# Swapping side chains on an antibody against MraZ

The target was the transcriptional regulator MraZ from Caldicellulosiruptor saccharolyticus: MLIGEYKHVVDNKGRVTLPSKFREELGEKFILTKGLDNCLFGYSLKEWAVLEEKLKKLPLTSKDARAFLRFFFAGACECEVDKQGRILIPQNLREYANLQKEVFIIGVMTRIEIWSEENWQREMADESLSVEKIAQKMEELGI

The starting antibody Fv had a heavy chain (HC) and a light chain (LC), each numbered sequentially: VH: EVQLVESGGGLVQPGGSLRLSCAASGYTSLVAVINWVRQAPGKGLEWMGWIKVFDGRTIYADSVKGRFTFSLDTSKSTAYLQMNSLRAEDTAVYYCAREVNQHVLRYWGQGTLVTVSS VL: DIQMTQSPSSLSASVGDRVTITCKASQNINSMLAWYQQKPGKAPKALIYSADTLHSGVPYRFSGSGSGTDFTLTISSLQPEDFATYYCQQSYRKLLTFGQGTKVEIK

All structures and binding effects here were computed, and none was tested experimentally.

## Trial 1: HC 54 and LC 54

HC F54->D / LC L54->T was predicted to impair binding severely. In CDR-H2, HC F54 had rested against the target's L69 and F73, while LC L54 in CDR-L2 had only grazed target K83. The variant could not be placed reliably, but a charged aspartate was probably a poor partner for two hydrophobic side chains. The starting design remained the incumbent.

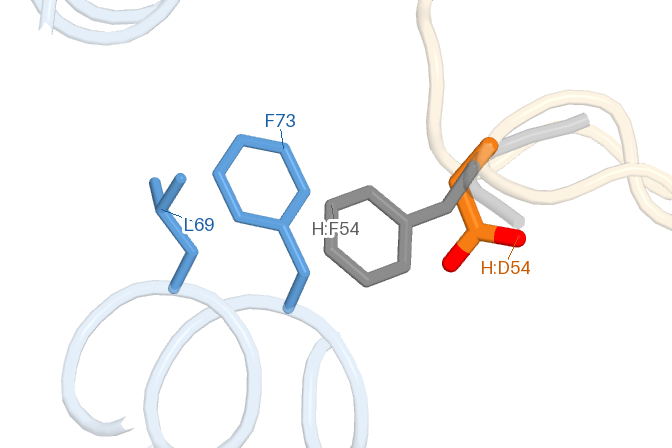
HC F54->D near target L69 and F73, with the old side chain in gray, the new one in orange and target residues in blue. The close-ups each come from a single predicted structure, whose polar contacts are dashed; some don't hold up in repeat predictions, and the text doesn't count them.

## Trial 2: HC 27, 100 and 101

The swaps HC Y27->M / HC V100->R / HC N101->Q were expected to reduce affinity sharply and were dropped. HC Y27 in CDR-H1 had hydrogen-bonded to target E52, using a hydroxyl that methionine lacks. The other two residues, both in CDR-H3, had lain along the target strand from E78 to E80. Longer side chains may have disturbed that fit, though no dependable model of the complex emerged.

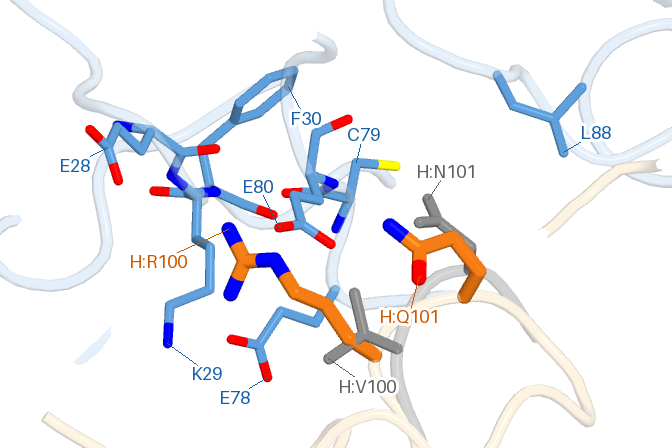
HC V100->R / HC N101->Q overlaid on the incumbent's pose, near target K29, E78, C79 and E80.

## Trial 3: HC 107, LC 49 and 52

HC Y107->F / LC Y49->M / LC D52->I was predicted to impair binding heavily, so the incumbent stood. The swaps removed the CDR-H3 hydroxyl that bonded to target K29 and the CDR-L2 carboxylate that formed salt bridges with target K13 and R15. Framework residue LC Y49 had made only glancing contact. The lost polar groups were a plausible cause, but the variant's binding mode was uncertain.

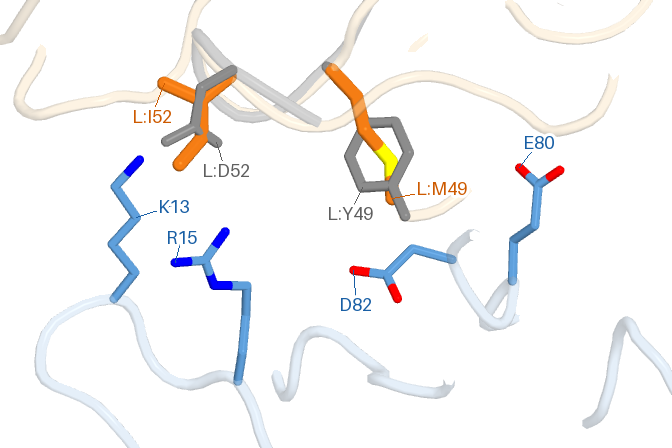
LC D52->I / LC Y49->M overlaid on the incumbent's pose, beside target K13, R15, E80 and D82.

## Trial 4: HC 27 and LC 56

Together, HC Y27->Q / LC S56->R were expected to enhance affinity. In CDR-L2, serine had scarcely reached the target, whereas arginine formed a salt bridge with its E28 and a hydrogen bond to its V81 backbone. HC Q27 traded target A49 and E52 for a bond to K29 and contact with L45. A long, positive side chain likely suited the acidic surface near LC 56, although neither swap was tested alone. Both entered the incumbent.

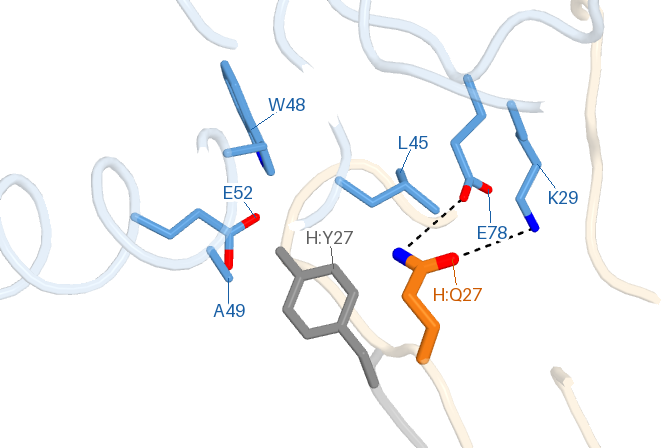
HC Y27->Q among target K29, L45, A49 and E52.

## Trial 5: HC 30 and 100

HC L30->G / HC V100->L was predicted to impair binding greatly and was discarded. Glycine in CDR-H1 kept the backbone hydrogen bond to target E52 but gave up leucine's packing against E52, K56 and F73. HC L100 retained valine's partners and added target C79. Glycine was the likelier culprit, since it removed hydrophobic surface and may have loosened the loop.

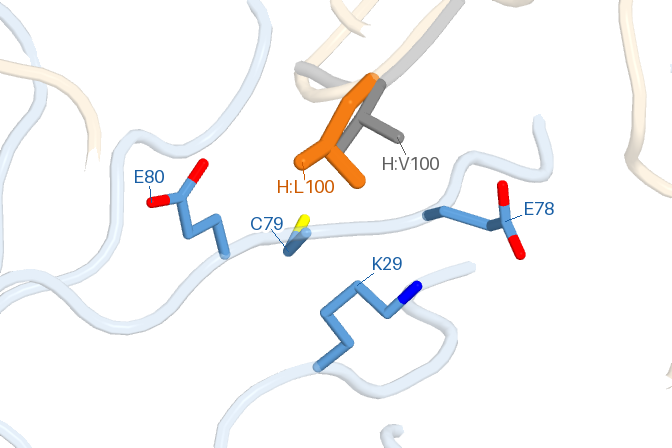
HC V100->L beside target K29, E78, C79 and E80.

## Trial 6: HC 54, LC 49 and 50

The combination HC F54->V / LC Y49->N / LC S50->E was expected to reduce affinity steeply, leaving the incumbent in place. The modeled complex was too uncertain to interpret. Valine may have been too short to cover target L69 and F73, but the LC swaps, in the framework and CDR-L2 at the fringe of the interface, could also have contributed.

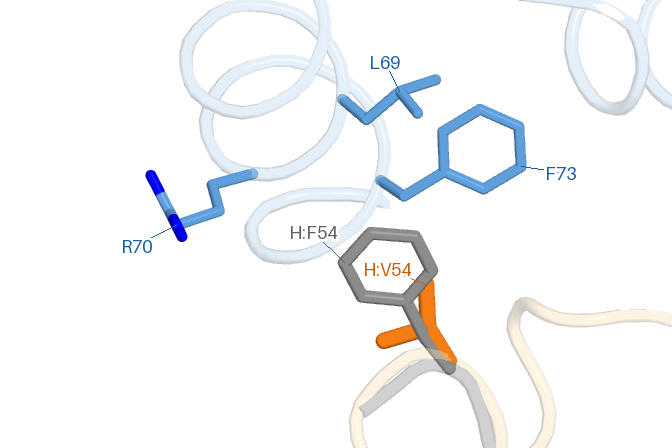
HC F54->V near target L69, R70 and F73.

## Trial 7: HC 27, 100 and 106

HC Q27->Y / HC V100->L / HC R106->G was predicted to improve binding, and all three swaps were kept. The restored tyrosine regained target A49 and E52. Leucine spread across target K29, E78, C79 and E80, while glycine in CDR-H3 surrendered a salt bridge to E80. Next door, HC Y107 gained packing against target K29 and a hydrogen bond to E78, so a closer-fitting loop may have outweighed that loss. Leucine's presence here also strengthened the case against HC G30 in trial 5.

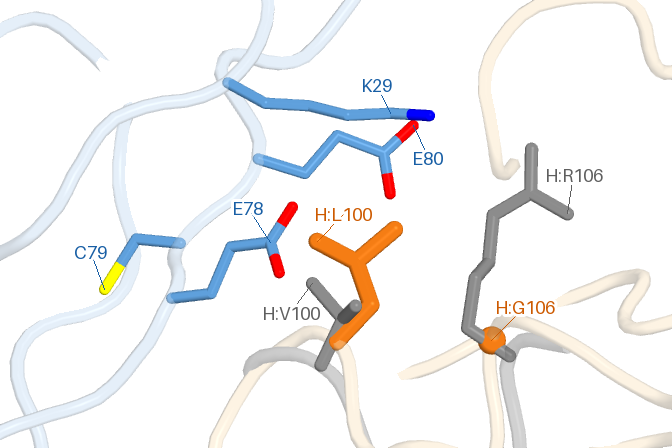
HC V100->L / HC R106->G with target K29, E78, C79 and E80.

## Trial 8: LC 50 and 92

The pair LC S50->G / LC Y92->D was expected to enhance affinity and joined the incumbent. LC G50 only brushed target L88, and LC 92 in CDR-L3 had no lasting target contact before or after. However, LC M32 in CDR-L1 now settled against target L88. Removing the serine side chain may have made room, but the swapped residues' own contacts did not explain the gain.

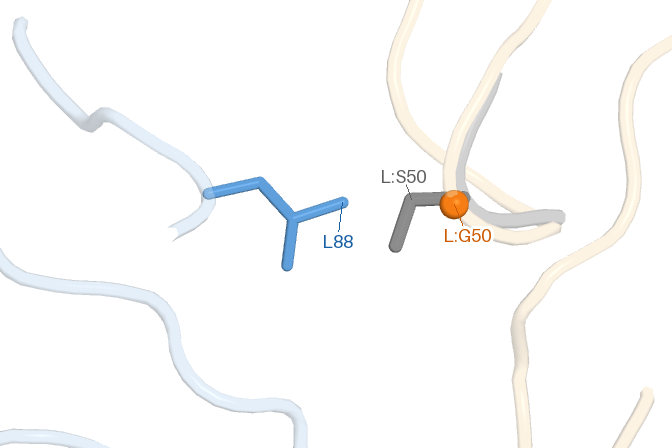
LC S50->G next to target L88.

## Trial 9: HC 100 and 107, LC 49

HC L100->S / HC Y107->N / LC Y49->W was predicted to impair binding drastically and was set aside. Both HC residues had pressed against target K29 and E78, and LC Y49 had by now come to rest on target E80 and L88. Small polar residues probably covered the strand poorly, and tryptophan may have been too bulky, though there was no trustworthy pose to check.

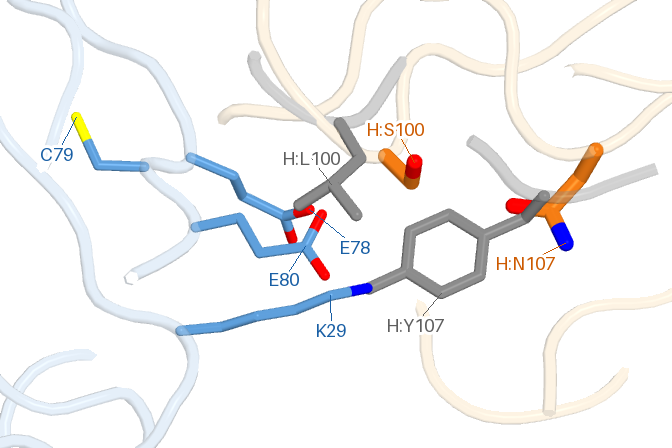
HC L100->S / HC Y107->N near target K29, E78, C79 and E80.

## Trial 10: HC 29 and 54, LC 54

Introducing HC S29->L / HC F54->E / LC L54->P was expected to reduce affinity, so the incumbent held. Leucine in CDR-H1 still touched target W48 and E52 but lacked serine's hydrogen bonds to them, and HC Y27 lost its hold on target A49 and E52. HC E54 kept contact with target F73 but not L69, while LC P54 made no stable contact. The HC swaps seemed mismatched in opposite ways, putting a hydrocarbon beside hydrogen-bonding groups and a charge on a hydrophobic patch.

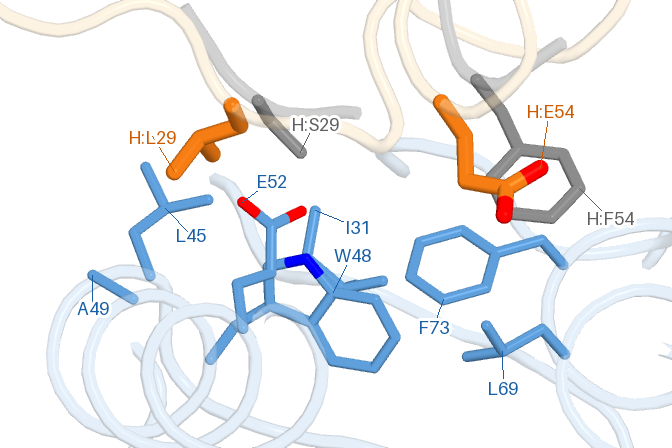
HC S29->L / HC F54->E with target W48, E52, L69 and F73.

## Trial 11: HC 100 and LC 56

HC L100->V / LC R56->S, a return to two starting residues, was predicted to impair binding and was not kept. Valine no longer reached target E80. Serine forfeited arginine's salt bridge to target E28 and the hydrogen bonds it had been making to E80, V81 and D82. This supported the value of the longer side chains without separating their contributions.

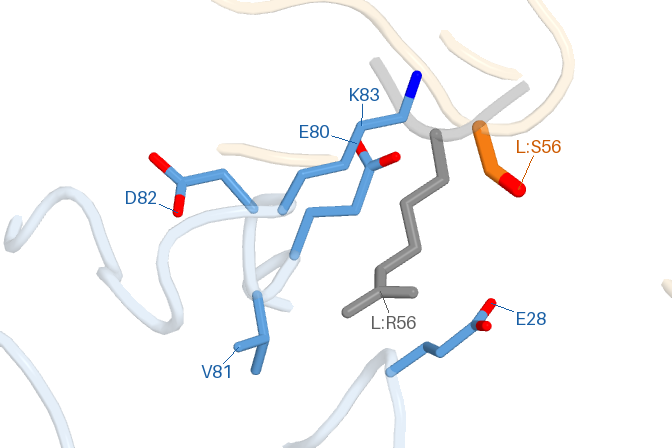
LC R56->S beside target E28, E80, V81 and D82.

## Trial 12: HC 54 and LC 50

The swaps HC F54->L / LC G50->L were expected to reduce affinity, and neither was retained. HC L54 met target F73 but missed L69. LC L50 gained contact with target K13, R15 and L88, yet LC M32 and LC Y49 both lost theirs with L88. The added bulk may simply have displaced better-placed neighbors.

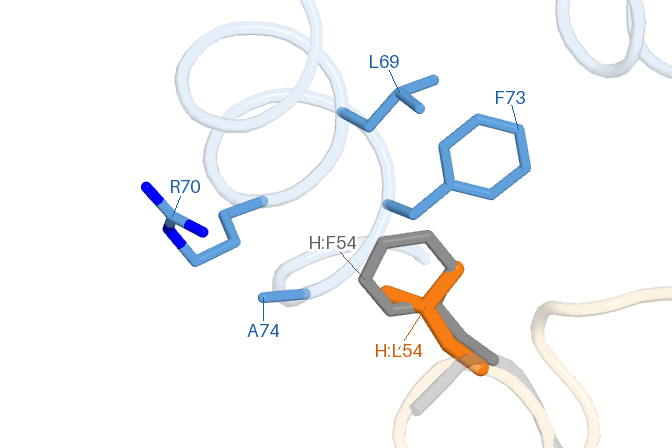
HC F54->L near target L69, R70, F73 and A74.

## Trial 13: HC 54 and 100, LC 56

HC F54->L / HC L100->I / LC R56->S was predicted to impair binding by a wide margin, and the incumbent stayed. HC L54 again fell short of target L69, and LC S56 again lost arginine's polar network. Isoleucine kept leucine's partners, although HC Y107 stopped packing against target K29. Several losses probably added up.

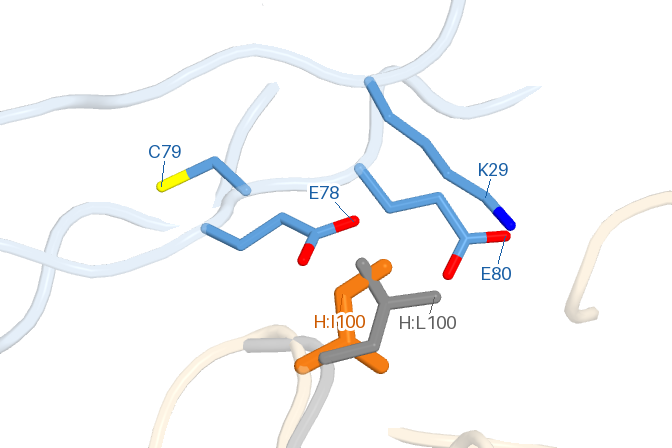
HC L100->I beside target K29, E78, C79 and E80.

## Trial 14: HC 29 and 101

HC S29->V / HC N101->L was expected to reduce affinity greatly and was rejected. Valine lost the hydrogen bonds to target W48 and E52, and HC Y27's bond to E52 went too. HC L101 preserved the backbone pairing with target E78 and gained contact with C79, L88 and P90, but lost asparagine's bond to the E80 backbone. The extra packing apparently could not repay the missing hydrogen bonds.

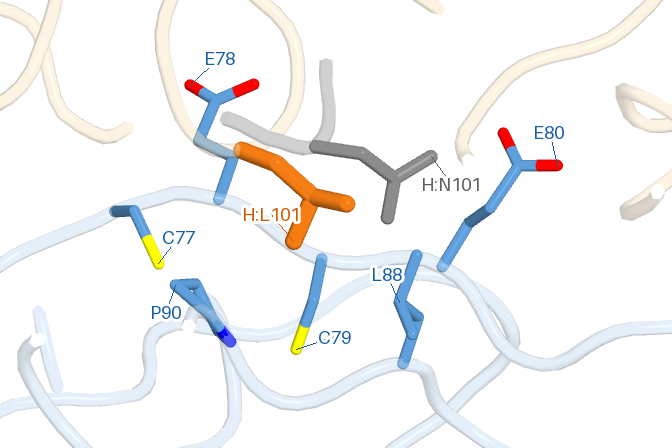
HC N101->L among target E78, C79, E80, L88 and P90.

## What MraZ wants from a binder

The best design came from trial 8 and was predicted to bind far better than the start. It carried HC V100->L / HC R106->G / LC S50->G / LC S56->R / LC Y92->D: VH: EVQLVESGGGLVQPGGSLRLSCAASGYTSLVAVINWVRQAPGKGLEWMGWIKVFDGRTIYADSVKGRFTFSLDTSKSTAYLQMNSLRAEDTAVYYCARELNQHVLGYWGQGTLVTVSS VL: DIQMTQSPSSLSASVGDRVTITCKASQNINSMLAWYQQKPGKAPKALIYGADTLHRGVPYRFSGSGSGTDFTLTISSLQPEDFATYYCQQSDRKLLTFGQGTKVEIK

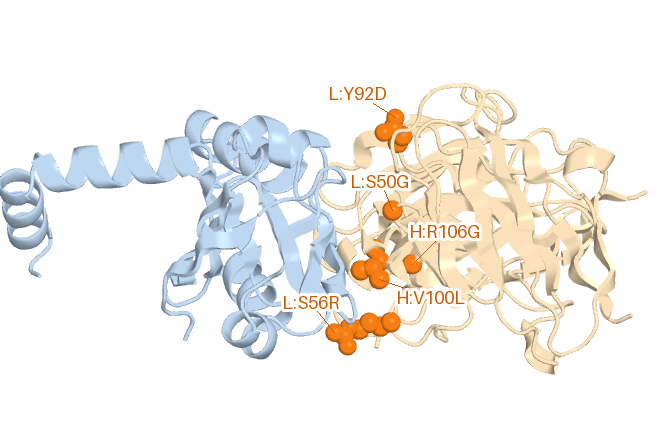
The final complex, with the target in pale blue, the binder in pale orange and side chains that differ from the start as orange spheres.

On the target's helices, the predictions favored an aromatic HC F54 against L69 and F73, with hydrophobic HC L30 and HC V31 nearby. They also favored hydroxyls, on HC Y27 for target E52 and on HC S29 for both W48 and E52.

Along the target's E78 to E80 strand and neighboring K29, the preferred set was HC L100 for packing, HC N101 for bonding to the backbone, HC R98 for a salt bridge and HC Y107 for both packing and hydrogen bonds. The light chain supplied complementary charges, with LC R56 facing target E28 and LC D52 facing target K13 and R15. A minimal LC G50 appeared to leave room around target L88.

Because the swaps always came in groups, these single-position preferences remain inferences. Overall, the predictions argued against shrinking or charging HC 54, stripping the side chain from HC 30, crowding LC 50, shortening LC R56, or trading well-placed hydrogen bonds for hydrophobic bulk.